A single tyrosine, set on a strand among mostly aliphatic residues, is the landmark of this site on a sugar ABC transporter from Alphaproteobacteria. The binder is a 78-residue minibinder. Nothing here was assayed: the structures and all effects on binding are a model's predictions.

Target sequence: MTEATAAGLAYIPADRKKEGLLLPHSIAFNLLLPTLARPARGLRDRAAEAATVADLAKRLTIKGDTARPVQALSGGNQQKVALAKWLPLAPRVLLLNDPTRGVDVETKREIYVMLRALAAQGKAVVLLSSDTPELVHLCDRVAVMFAGRTVATLERPGISEEAIVGAAMGVAAPGLAA

Starting binder: MELSVRRDGNELEVTLRDGDDEYTARGTLPDDASEEAALLLIAQLAVAVIFEMRRRTNDRGFIYIAYIPPDFEVDPRR

Structure prediction before any mutation:
Amino acid sequence: MTEATAAGLAYIPADRKKEGLLLPHSIAFNLLLPTLARPARGLRDRAAEAATVADLAKRLTIKGDTARPVQALSGGNQQKVALAKWLPLAPRVLLLNDPTRGVDVETKREIYVMLRALAAQGKAVVLLSSDTPELVHLCDRVAVMFAGRTVATLERPGISEEAIVGAAMGVAAPGLAA
Amino acid sequence: MELSVRRDGNELEVTLRDGDDEYTARGTLPDDASEEAALLLIAQLAVAVIFEMRRRTNDRGFIYIAYIPPDFEVDPRR
């Protein structure tokens, strides 16, 4: 049995405060944590760690002193940390559970750019979301789920708000769908 | 909450551990499957275990799952 990170899978949970981040710990520590937790540990290289932190903070526009606690950041910046900490491991698959919930519009846009760039690098990006415009703009394939069941699978060019909502309404009013 | 992957030949198994609870999904790769096909199957199995977790916890509602195919990339240096 191989840990998912060793297999190249990163999971970003919906509740960053309970599952995604160590809130009283520094931004720098949180950004390094998946790297430090790897089973195949070597000697720590503090200069390489500092360079990684600096690179991630710059790429994600995380301003300020990375020695500050993560809990001092806005929700949007916390979400950027929760995602960015996986990037040094070069995951091949990213599974994101509702990654833009509770973040401002500018931060949503930054996350979308990052997810599209990761997909352009050949990574599998799997997004769980109830934000229909987000799905239409971002995704190549959409599975519509209701009450724990997949009720439709949509692929481009068939992805639209109308198609997603129509599939959902068919389940909610089965007499109309039959 | 942790995701892990096991491969035995063409058989893939993805497991989600959430405290004491464990959810497993399995799938089989074709004999000549590419790395991209293996990535796709891993992603699909991961979705399946999260889906099973939600079903067992009676988490209802609409959940939209989207996927950007791993074979999307064209070498940008060309």

Mutations always refer to the binder, and each mutant is built on the running best and compared with it.

The mutant I65V, A66G, P69S outperforms the start in silico and becomes the running best. The start has no reliable docked position, whereas binder Val65 and Gly66 now pair backbones with target Ala143 and Leu127, and binder Ser69 hydrogen-bonds to target Asp140. Smaller side chains may let the strand settle in, though no mutation is tested alone.

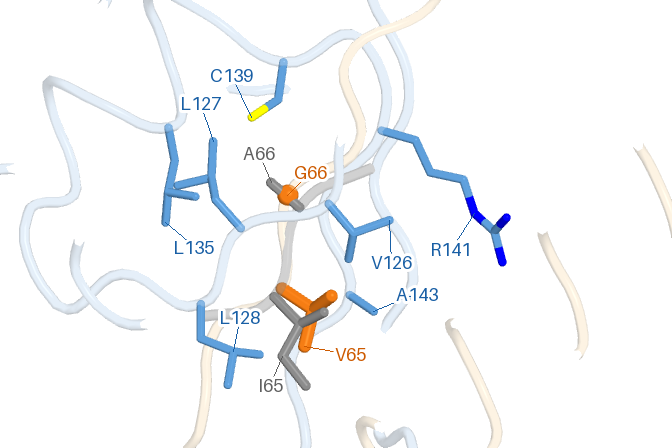
I65V and A66G near target Leu127 and Ala143, with old side chains gray, new ones orange and target residues blue. These views use one predicted model apiece and draw its polar contacts as dashes; the text counts only contacts that most of the models share.

A43V with G61Q ranks higher and is carried forward. Binder helix position 43 goes from grazing target Val93 to packing against it, while Gln61 only brushes target Met145. The added hydrophobic contact may help offset a lost salt bridge to target Arg92.

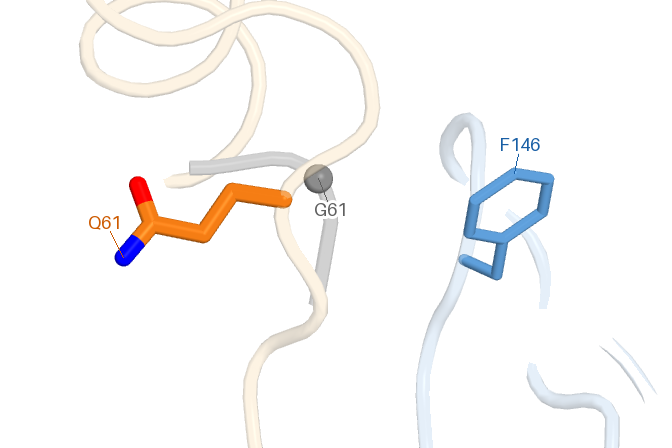
G61Q beside target Phe146.

F62L with F72Y ranks level and is not kept. Binder Leu62 retains target Phe146 and Ala168 but loses Val144, Val171 and Ala172. Binder Tyr72 trades target Ala124 for Asp140 and a hydrogen bond to Arg156, so gains and losses may cancel.

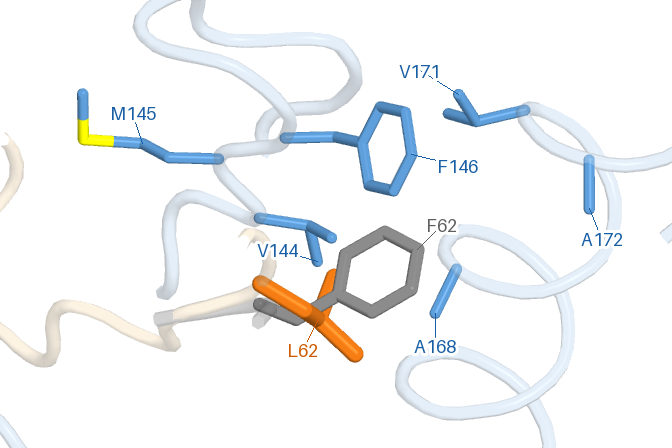
F62L with target Val144, Phe146, Ala168 and Val171.

E13K, L39F and F72Q give a poorer predicted binder, which is dropped. Binder Lys13 makes no lasting contact, and Phe39 meets target Arg92 and Val93 as leucine did. Polar Gln72 gives up the ring's packing on target Ala124, one plausible cost.

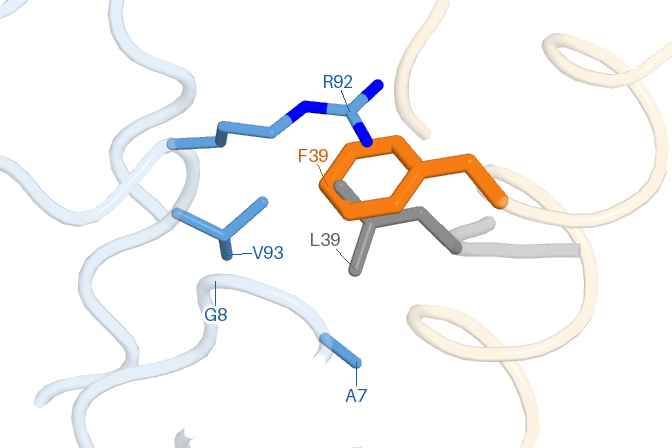
L39F against target Arg92 and Val93.

V5T with L39F underperforms in silico and is discarded. Backbone bonds from binder positions 5 and 3 to target Thr2 and Ala4 disappear, suggesting a loosened strand pairing. L39F again keeps its partners, but it appears in both poorer mutants and may share the blame.

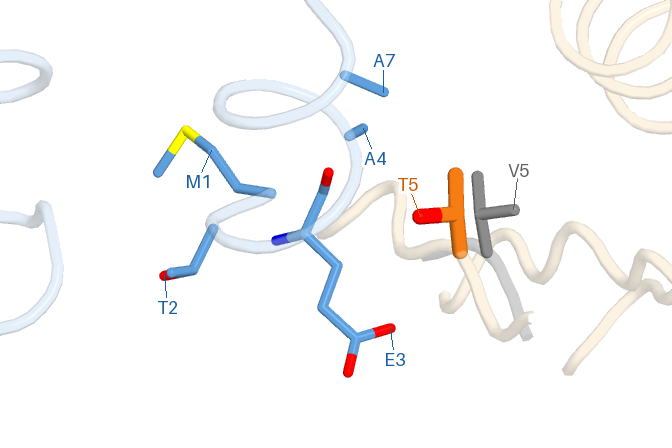
V5T beside target Thr2 and Ala4.

E2H with F51V is expected to enhance affinity and becomes the running best. Binder Glu2 sat near the like charge of target Glu3, whereas histidine hydrogen-bonds to it. Binder Val51 leaves the target's Phe146 to Gly148 turn for Met145, and binder Arg55 reaches target Ala147. Either relieved repulsion or the repacking could account for the gain.

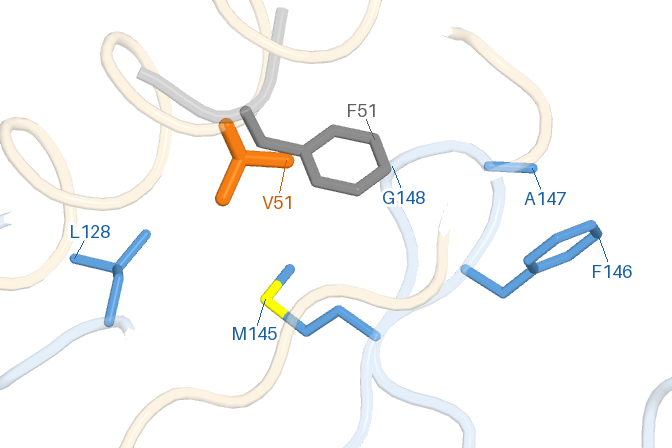
F51V near target Met145, Phe146, Ala147 and Gly148.

E35D, R54I, R55I and Q61V leave predicted affinity about unchanged and are set aside. Binder Ile54 cannot make arginine's hydrogen bond to target Asn97, but Val61 gains packing on target Phe146 and a backbone bond to Ala147, perhaps compensating. Binder position 55 still rests on target Ala147, and 35 stays unengaged.

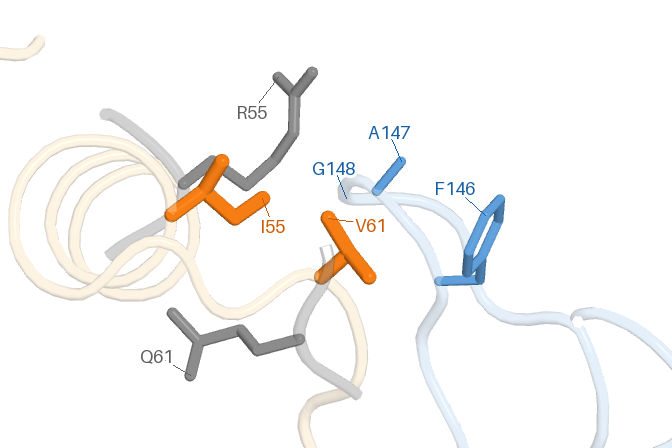
Q61V and R55I by target Phe146, Ala147 and Gly148.

I68V with R77D performs much the same in silico and is not adopted. The shorter binder Val68 loses target Ala119 and Leu127 but keeps its backbone bond to Val125. Neither residue at binder position 77 holds a contact.

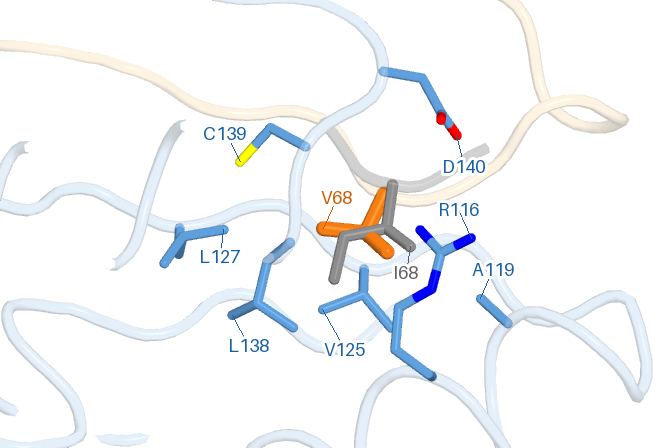
I68V among target Ala119, Val125, Leu127 and Leu138.

I50V, I68V, E73T and R77D make a better predicted binder, and all four are kept. Binder Val50 exchanges target Leu95 for Asn97 while retaining Tyr11 and Leu128. In the binder's tail, previously unengaged positions come into play: Thr73 hydrogen-bonds to target Arg141, and Asp77 lies against target Arg149. Since I68V and R77D together were neutral, the gain probably depends on I50V, E73T or both.

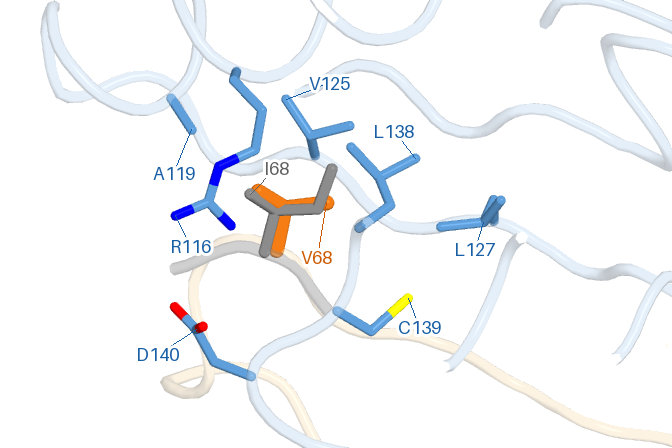
I68V with target Ala119, Val125 and Leu138.

V5I with Y67F ranks alongside the running best, which stays. Both positions keep their contacts. Binder residue 67 uses its ring and backbone against target Val126, Asp140 and Arg141, so the hydroxyl seems dispensable.

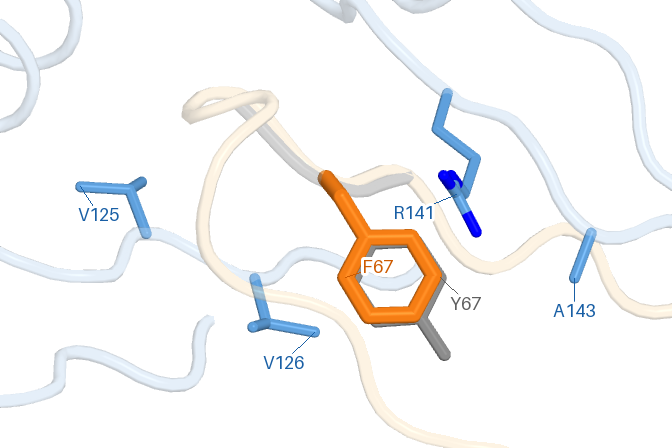
Y67F against target Val126 and Arg141.

V50Y with V68L is expected to reduce affinity sharply and is rejected. Binder Tyr50 hydrogen-bonds to target Asn97 but leaves Tyr11, and Leu68 additionally reaches target Leu115. Elsewhere, binder Leu16 loses target Tyr11 and Leu3 loses target Ala4. The added bulk may pry these surfaces apart.

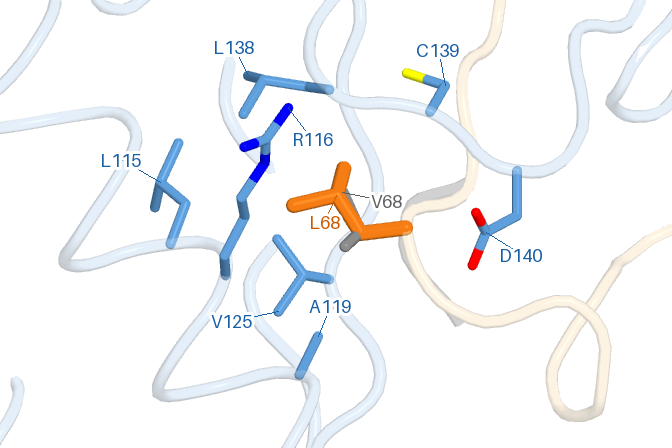
V68L among target Leu115, Ala119, Val125 and Leu138.

S4E, E35D and Y67F show no clear change in silico and are not retained. Binder Glu4 brings a like charge near target Glu3, while binder Arg54 gains a possibly offsetting salt bridge to target Asp98. Binder Asp35 remains idle, and Phe67 again matches tyrosine's contacts.

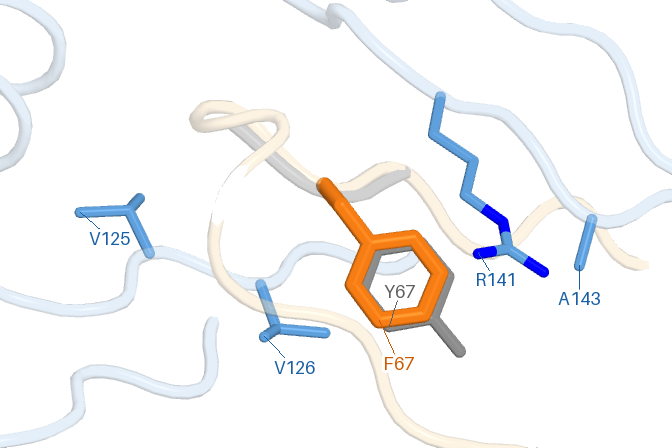
Y67F with target Val125, Val126, Arg141 and Ala143.

M1R, I42F, S69N and P70M give a comparable predicted binder, so the running best stands. Binder Arg1 abandons target Tyr11 and Glu19, while Phe42 packs more fully on target Ala4, Ala7 and Leu9. Binder Asn69 adds hydrogen bonds to target Ala119 and Asp140, and Met70 shifts from target Asp140 to Ala124. These exchanges appear to balance.

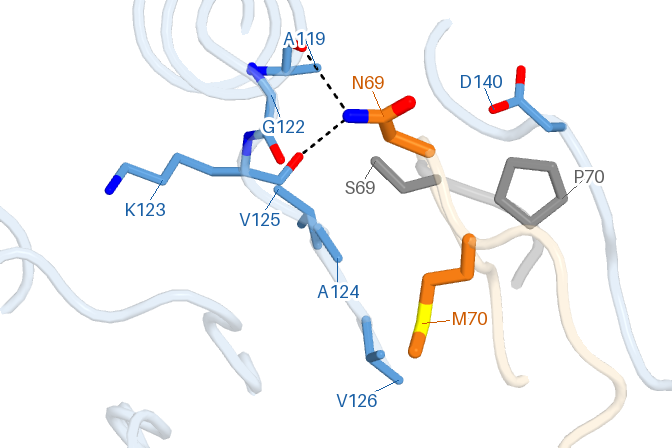
S69N and P70M near target Ala119, Lys123, Ala124 and Asp140.

V43M with V47W ranks far lower and is dropped. Binder Met43 still touches target Val93, and Trp47 spreads from target Leu95 onto Val126, Leu127 and Leu128. Yet binder Leu16 loses target Tyr11, and binder Glu36 loses its salt bridge to target Arg92, suggesting that the larger side chains displace the helix.

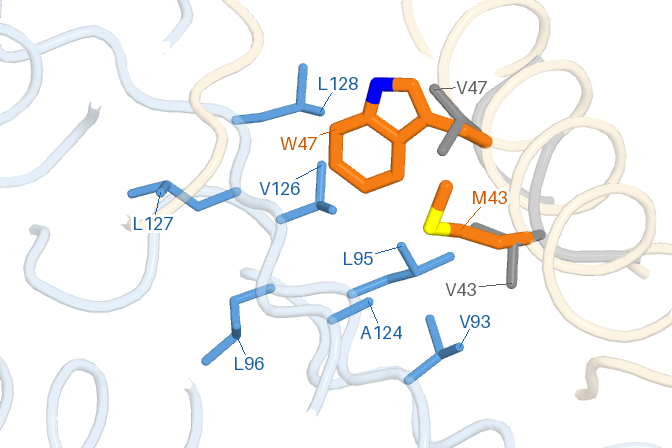
V47W and V43M over target Val93, Leu95, Val126 and Leu128.

M1Y with V65F underperforms badly in silico and is discarded. Binder Tyr1 swaps target Tyr11 for Pro13 and loses a backbone hydrogen bond to Glu19. Binder Phe65 keeps its strand pairing and adds target Met145. The contacts do not explain so large a drop, although crowding at 65 is possible.

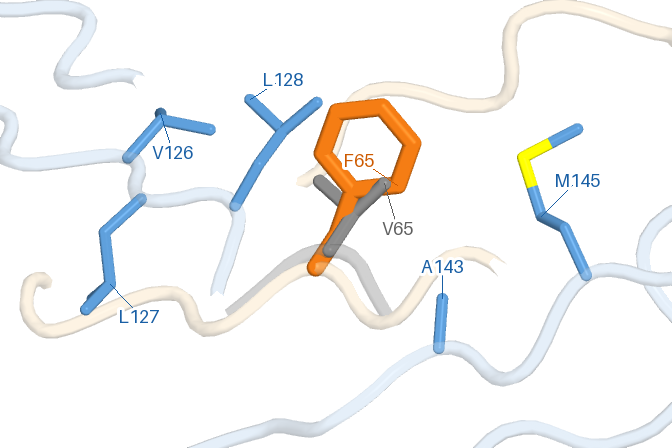
V65F between target Leu128, Ala143 and Met145.

The best design overall is the one completed by I50V, I68V, E73T and R77D. It ranks far above the start, has a confidently predicted interface, and also carries E2H, A43V, F51V, G61Q, I65V, A66G and P69S.

Final binder: MHLSVRRDGNELEVTLRDGDDEYTARGTLPDDASEEAALLLIVQLAVAVVVEMRRRTNDRQFIYVGYVSPDFTVDPDR

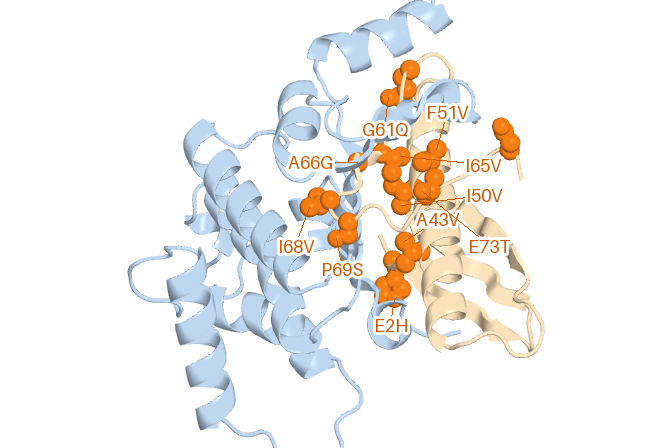
The final complex, with the target pale blue, the binder pale orange and side chains that differ from the start as orange spheres.

The predictions favor a binder that pairs backbones with this target in two places. Binder residues 63 to 68 bond to the target's Val125 to Ser129 and Asp140 to Met145 segments, with compact Val65, Gly66 and Val68 and either tyrosine or phenylalanine at 67. Binder residues 3 and 5 pair with the target's N-terminus, with valine or isoleucine suiting position 5.

On the binder helix, the predictions favor valines at 43, 47, 50 and 51, covering target Val93, Leu95, Tyr11, Leu128 and Met145. At the edges they favor polar partners, such as binder His2 for target Glu3 and binder Thr73 for target Arg141. They argue against large residues at binder positions 47, 50 and 65, and more tentatively against Phe39, Thr5 and Gln72, though each was tried only alongside other mutations. All three steep predicted losses combine added bulk with a lost contact to target Tyr11.